A surface of helices beside an exposed β-strand poses two chemical problems: the strand's backbone offers hydrogen bonds that need precise alignment, while the surrounding side chains mix oily patches with polar and charged groups. Here that surface belongs to a response regulator receiver sensor signal transduction histidine kinase from Fischerella, and the binder is a nanobody. All structures and binding effects below are predicted by computation, and none is measured.

Target sequence, possibly a single domain: MSQESVSATKGNILIVDDQLDNLRVLSTILMDEGYQVCKALNGQMGLIACQTLAPDLILLDINMPDINGYEVCQRLKANWQTCSIPIIFLSVLDDVSDKVKGIKMDGADYITKPFQLEEVVVRVQNQYK

Starting nanobody: QVQLVESGGGLVQAGGSLRLSCAVSGRTFSDVDTGWFRQAPGKEREFVATIFGGSGNPLYADSVKGRFTISRDTAKNMVFLQMNSLKIEDTALYYCAVDTRRGWGSAGIAEDYDYWGQGTQVTVSS

Predicted starting complex, target first:
């Protein structure tokens, strides 16, 4: 019973996005690649889950109605327990300004919507090696 | 199939305590996320607490943090919700739910839970 929950993982990833379809697509892709995935449907739950579960990597949507992704990132970076966890932003192609802010200010990477399997896999793999 | 039966609900005065139980039957399982949700009359179902199967770590909604404690007995396939310092706004039908789809967890997303109990009523009076 417990063997598969521990021995199979490449890493522990938290996905924070306010759209359930995005969470399902990303979790399917990453679980198929051997990662363990936790999903949070808003920024507040993402912050709580991050502190509770201590993920290796966070995929973080920018446009969320409760707390936008930049603010979530700022709060995570200000917390000693979570500040070292890498963040990949989830962004739409039409918002070049948001991608530049995410990359230049925090040194983080991004994944564009709609999600492509190859981009998701490569971007996530790069964070682990 | 998996069946969930909640118990322990009832009428209690504000400031009081109740302990809810959720018995899981149909098959023995571990390493699954088990959670409590509630629905007050005229409101949407809301997350209360979950315990992650892999880690055993609890996750709580802000409205109950510090007052409610989720725990489990995996040998008996039971999950408990200890509710202290109850408030009138805690009045609701409380549901036990499990997520049997393997993964690291789901932070309070009701749509990820695939088996649900019938609910147990908690009524808090002034």
């Amino acid at each position: 019973m417990s063997q598969e929950s521990v021995s199979a993982t490449k890493g522990n990833i938290l996905i924070v996005d306010d759209q359930l379809d995005n969470l399902r697509v990303l979790s399917t892709i990453l679980m198929d690649e051997g990662y363990q995935v936790c999903k949070a449907l808003n920024g507040q739950m993402g912050l709580i889950a991050c502190q509770t579960l201590a993920p290796d990597l966070i995929l973080l949507d920018i446009n969320m109605p409760d707390i936008n992704g930049y603010e979530v990132c700022q709060r995570l970076k200000a917390n000693w327990q979570t500040c070292s966890i890498p963040i990949i932003f989830l962004s739409v192609l039409d918002d070049v300004s948001d991608k530049v802010k995410g990359i230049k200010m925090d040194g983080a990477d991004y994944i564009t919507k709609p999600f492509q399997l190859e981009e998701v896999v490569v971007r996530v793999q790069n964070q682990y090696k | 199939q998996v069946q969930l039966v909640e118990s322990g609900g009832g009428l209690v005065q504000a400031g009081g305590s109740l302990r809810l139980s959720c018995a899981v039957s149909g098959r023995t399982f571990s390493d699954v996320d088990t959670g409590w949700f509630r629905q007050a009359p005229g409101k949407e179902r809301e997350f209360v607490a979950t315990i992650f199967g892999g880690s055993g770590n609890p996750l709580y909604a802000d409205s109950v943090k510090g007052r409610f404690t989720i725990s489990r007995d995996t040998a008996k396939n039971m999950v408990f919700l200890q509710m202290n310092s109850l408030k009138i706004e805690d009045t609701a039908l409380y549901y036990c739910a499990v997520d049997t789809r393997r993964g690291w967890g789901s932070a309070g997303i009701a749509e990820d839970y695939d088996y649900w109990g019938q609910g147990t009523q908690v009524t808090v009076s002034s």

Numbering is sequential along each chain, not by an antibody scheme. At the start, the binder's CDR3 loop runs along target Val37 to Ala40, while CDR2 and framework residues meet the helix bearing target Met45, Ile48, Thr52 and Leu53. Each trial modifies the best design so far and is compared with it.

## Trial 1: Framework position 59

Leu59→Phe is predicted to be very harmful. The binder's leucine rests against target Met45, Ile48 and Thr52, whereas the variant has no reliably modelled pose. Phenylalanine is also hydrophobic, so the likely difficulty is fitting a larger, rigid ring against this helix. Leucine stays.

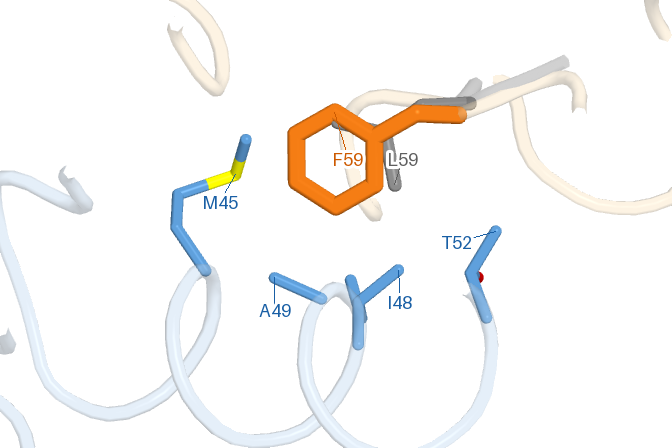
Leu59→Phe, with the old side chain in gray, the new one in orange, and target Met45, Ile48, Ala49 and Thr52 in blue. In every panel, a dashed line is a polar contact in that particular model; the text counts only contacts that most of the models share.

## Trial 2: The middle of CDR3

Gly103→Trp/Trp104→Phe/Ala107→Thr is predicted to be strongly harmful and is dropped. Binder Gly103 only grazes the target, but Trp104 covers a patch including target Ile13, Val37, Cys38 and Leu53, and Ala107 pairs its backbone with that of target Lys39. The variant's placement is uncertain. Reduced packing or crowding beside the strand could be responsible.

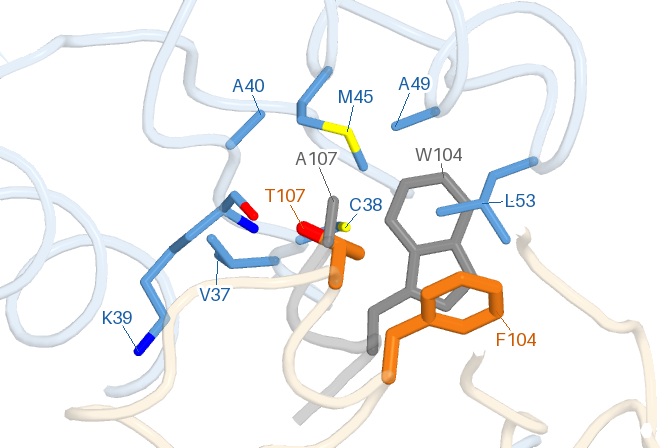
Trp104→Phe/Ala107→Thr laid onto the earlier pose, near target Val37 to Ala40 and Leu53.

## Trial 3: CDR1 and CDR3

For Asp31→Glu/Ser106→Gly/Glu111→Asp, the predicted effect is very harmful. Binder Asp31 has no lasting contact, Ser106 brushes target Cys38 and Lys39, and Glu111 leans on target Leu20. No dependable complex emerges after the mutations. Glycine may loosen the loop, or aspartate may reach less far, but the contacts do not settle it. None is kept.

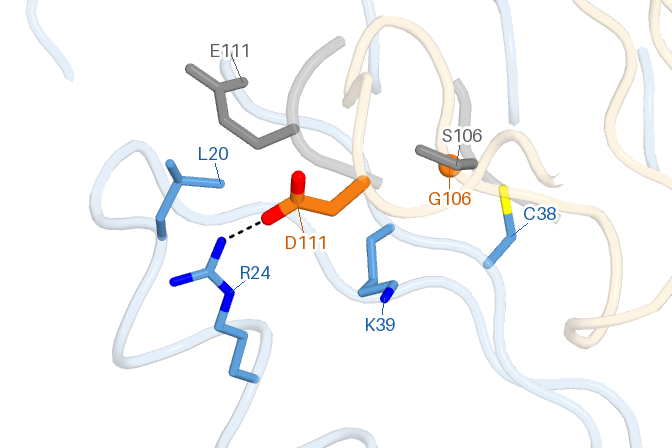
Ser106→Gly/Glu111→Asp with target Leu20, Arg24, Cys38 and Lys39.

## Trial 4: Position 105

Gly105→Ser alone is predicted to be severely harmful. The binder's glycine forms backbone hydrogen bonds with target Val37 and Lys39, and with serine the pose becomes uncertain. Serine has the same backbone groups, which suggests that this loop, with Trp104 next door, lacks room for a side chain or needs glycine's flexibility. Glycine is retained.

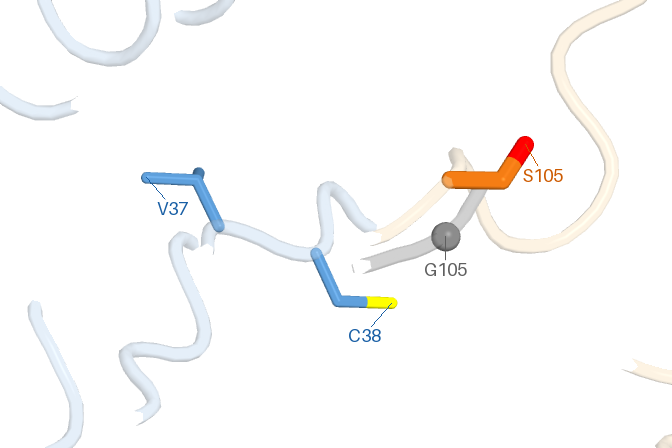
Gly105→Ser beside target Val37 and Cys38.

## Trial 5: Along the strand

The combination Gly103→Leu/Gly105→Pro/Ala107→Asn is predicted to be very harmful and is discarded. Binder Gly105 and Ala107 both pair with the target strand, and the variant finds no convincing arrangement there. Proline lacks the amide hydrogen needed to donate a backbone hydrogen bond, making it a plausible cause, although the other mutations may contribute.

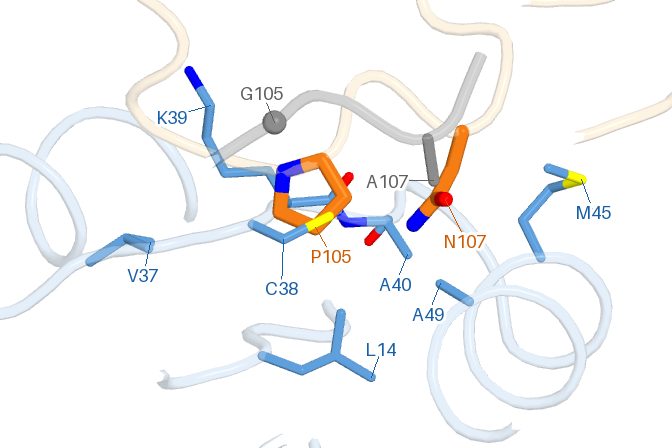
Gly105→Pro/Ala107→Asn laid onto the earlier pose, along target Val37 to Ala40.

## Trial 6: Position 109

Ile109→Leu is predicted to be harmful, though less so than the preceding mutations. The binder's isoleucine nestles against target Lys39, Ala40 and Leu41, while the leucine variant cannot be placed reliably. These side chains are isomers that branch at different carbons, so shape appears to matter beyond hydrophobicity. Isoleucine stays.

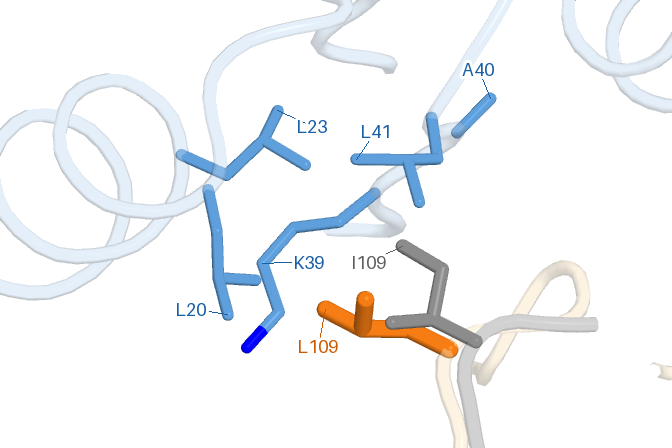
Ile109→Leu among target Leu20, Leu23, Lys39, Ala40 and Leu41.

## Trial 7: Across CDR3

Together, Gly103→Leu/Gly105→Pro/Glu111→Asp are predicted to be strongly harmful. The mutations affect both the pairing with target Val37 and Lys39 and the contact with target Leu20, leaving no trustworthy pose. Each has appeared in an earlier harmful combination, but never alone, so blame cannot be divided. The design is unchanged.

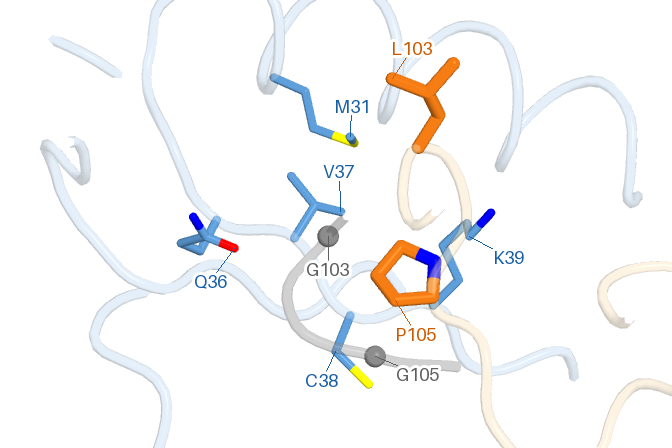
Gly103→Leu/Gly105→Pro laid onto the earlier pose, near target Met31 and Gln36 to Lys39.

## Trial 8: Position 103

Gly103→Ser is predicted to be harmless, making essentially no difference. The binder's glycine skims target Met31, Gln36 and Val37, and serine skims only Gln36. Binder Gly105 also loses its backbone pairing with target Lys39, at no evident net cost. A small side chain seems tolerable at this lightly engaged position, but without a gain it is not adopted.

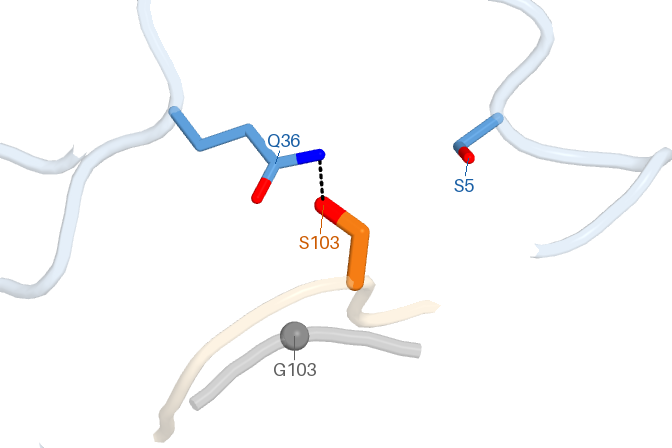
Gly103→Ser near target Ser5 and Gln36, with the old binder laid onto the new pose.

## Trial 9: Position 112

Asp112→Tyr is predicted to be helpful and is carried forward. The binder's aspartate forms a salt bridge with target Lys39, whereas tyrosine lies against that lysine, and binder Gly105 gains a hydrogen bond from its backbone to Lys39. Lysine has a hydrocarbon stem as well as a charged tip, so an aromatic ring can suit it. The new packing and hydrogen bond may outweigh the lost charge pair.

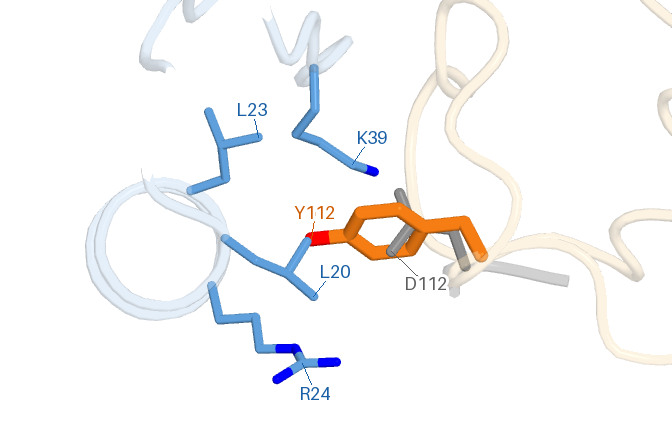
Asp112→Tyr with target Leu20, Leu23, Arg24 and Lys39.

## Trial 10: Leucine at 105

With Tyr112 now in the binder, Gly105→Leu is predicted to be very harmful. The glycine backbone hydrogen-bonds to target Lys39, while the variant has no well-defined pose. As with serine, the surrounding loop may be unable to accommodate a side chain here. The mutation is set aside.

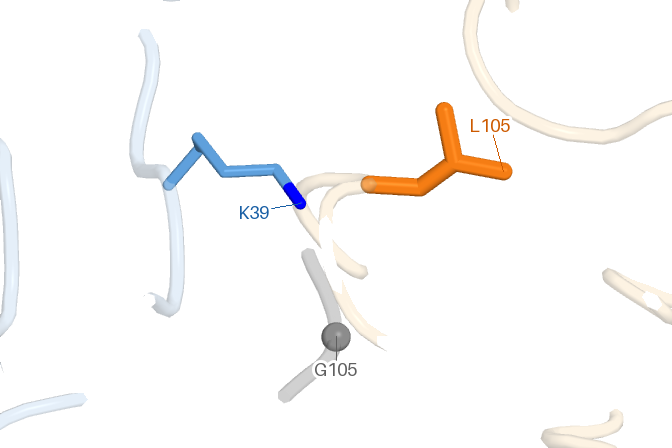
Gly105→Leu laid onto the earlier pose, beside target Lys39.

## Trial 11: Framework and CDR3

Leu59→Asn/Trp104→Ile/Glu111→Val is predicted to be severely harmful and is not kept. It puts a polar amide where binder Leu59 meets target Met45 and Ile48, shrinks the side chain covering target Cys38 and Leu53, and alters the contact with target Leu20. The resulting complex is too uncertain to interpret, and any of these changes might matter.

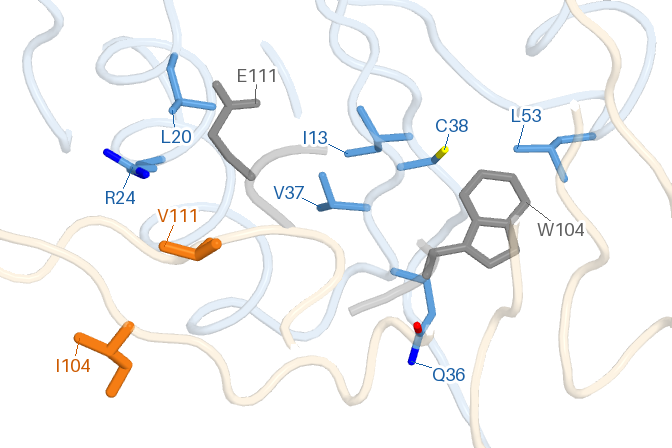
Trp104→Ile/Glu111→Val laid onto the earlier pose, near target Ile13, Leu20, Cys38 and Leu53.

## Trial 12: CDR2 position 57

Asn57→Thr is predicted to be helpful, and it joins Tyr112 in the best design so far. The binder's asparagine hydrogen-bonds to the backbone of target Thr52, whereas threonine makes only glancing contact with Thr52 and Leu53. The contacts do not explain the gain, but they show that a modelled hydrogen bond can be dispensable.

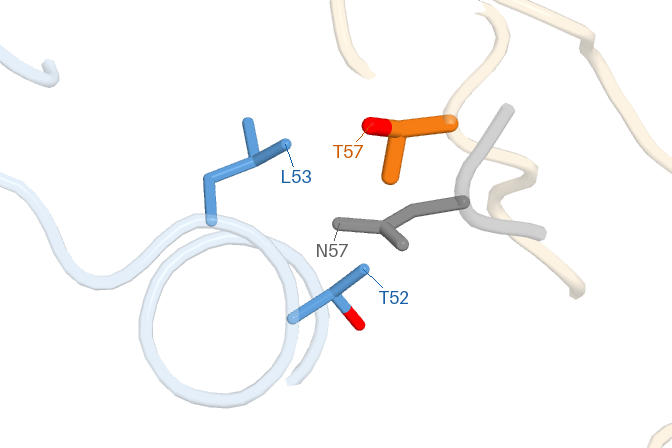
Asn57→Thr beside target Thr52 and Leu53.

## Trial 13: CDR2 and CDR3

The predicted effect of Phe52→Val/Trp104→Val/Gly105→Tyr is strongly harmful. Binder Phe52 and Trp104 both press on target Leu53, and Gly105 pairs with the target strand. No credible pose remains. The valines may be too short to replace the rings, and tyrosine may be too bulky beside the strand. All are discarded.

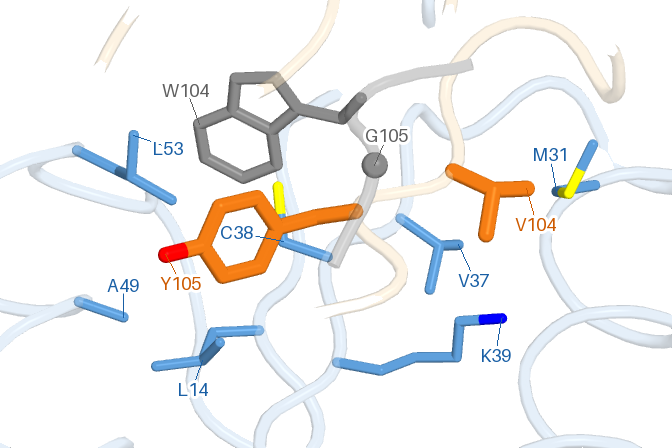
Trp104→Val/Gly105→Tyr near target Met31, Val37 to Lys39 and Leu53.

## Trial 14: Position 105 with Thr57

Gly105→Leu, now in the binder carrying Thr57 and Tyr112, is again predicted to be very harmful. Glycine's backbone bonds to target Val37 and Lys39 give way to an unresolved pose. The CDR2 mutation apparently does nothing to help CDR3 accept leucine, and the design stays as it is.

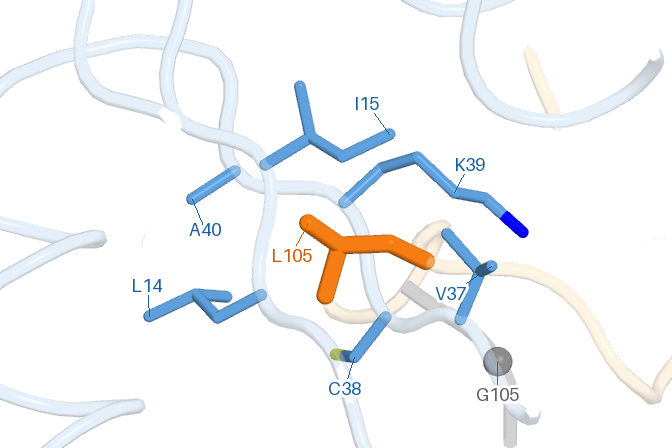
Gly105→Leu laid onto the earlier pose, near target Leu14, Ile15 and Val37 to Ala40.

## Trial 15: Positions 104, 105 and 112

Trp104→Gly/Gly105→Leu/Tyr112→Asp is predicted to be very helpful and gives the new best design so far. The binder loses tryptophan's broad packing, as Gly104 only brushes target Met31, Val37 and Lys39. Binder Leu105, however, keeps the backbone pairing with Val37 and Lys39 and settles against target Cys38. Binder Asp112 restores the salt bridge to Lys39, and the Gly103 backbone gains a hydrogen bond to that lysine.

Leucine alone is predicted to be very harmful in this same background, so its effect depends on the accompanying mutations. Plausibly, glycine at 104 supplies the room or flexibility that leucine needs. No variant separates this from the return of Asp112, so the credit belongs to the combination.

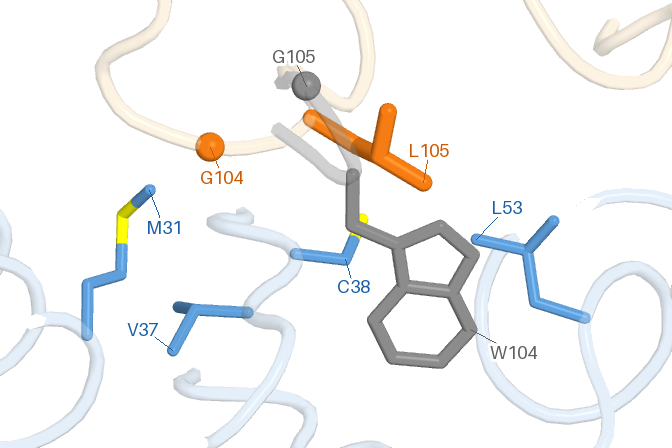
Trp104→Gly/Gly105→Leu near target Met31, Val37, Cys38 and Leu53, with the old binder laid onto the new pose.

## Trial 16: Positions 57, 105 and 109

Thr57→Tyr/Leu105→Asp/Ile109→Val is predicted to be severely harmful and is rejected. It adds bulk near target Thr52, puts a charge where leucine covers target Cys38, and trims the side chain meeting target Ala40 and Leu41. The variant cannot be positioned with confidence. Burying a carboxylate is probably costly, though that effect is not isolated.

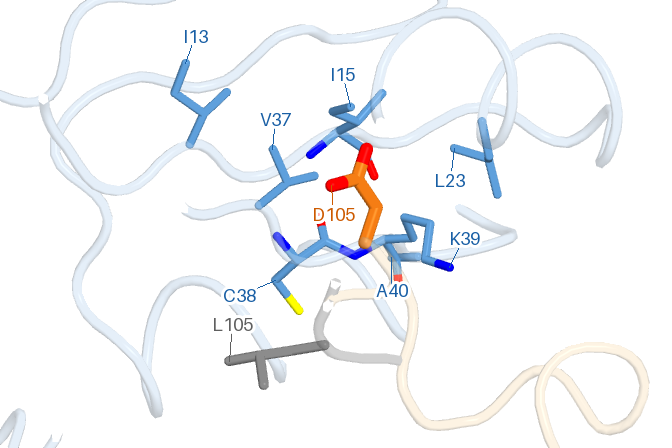
Leu105→Asp laid onto the earlier pose, near target Ile13, Ile15 and Val37 to Ala40.

## What the predictions favor

The best design overall comes from trial 15. It differs from the start by Asn57→Thr/Trp104→Gly/Gly105→Leu, is predicted to be far better, and has a confidently modelled interface.

Final nanobody: QVQLVESGGGLVQAGGSLRLSCAVSGRTFSDVDTGWFRQAPGKEREFVATIFGGSGTPLYADSVKGRFTISRDTAKNMVFLQMNSLKIEDTALYYCAVDTRRGGLSAGIAEDYDYWGQGTQVTVSS

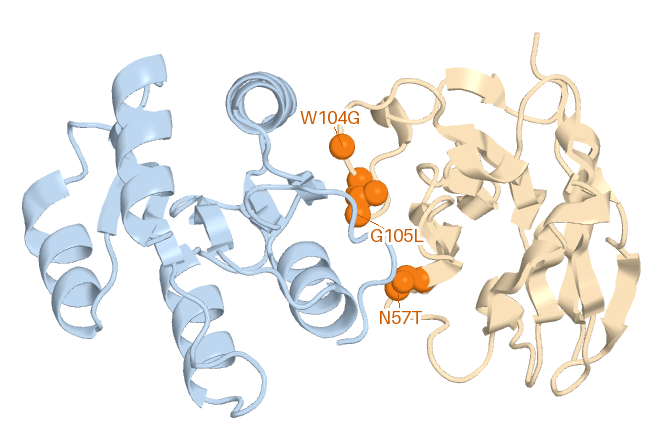
The final complex, with the target in pale blue, the binder in pale orange and the side chains that differ from the start as orange spheres.

The predictions favor a CDR3 whose backbone pairs with target Val37 and Lys39 through binder positions 105 and 107. Leucine at 105 adds hydrophobic contact with target Cys38, but is favored only in the company of Gly104 and Asp112. Position 112 can meet target Lys39 with an acid or an aromatic ring, and the best design uses the acid. Binder Ile109 supplies a branched hydrophobic side chain by target Leu41, and Glu111 rests on target Leu20.

Against the target helix from Gln44 to Leu53, the favored binder keeps hydrophobic Phe47, Phe52 and Leu59, a hydrogen-bonding Asp62, and a small threonine at 57.

The predictions argue against phenylalanine at binder position 59, leucine at 109, and serine or leucine at 105 while Trp104 remains. Proline, tyrosine and aspartate at 105 are also suspect, though they appear only in combinations. Above all, they favor choosing neighbouring loop residues together, so that side chains fit while the backbone stays paired with the target strand.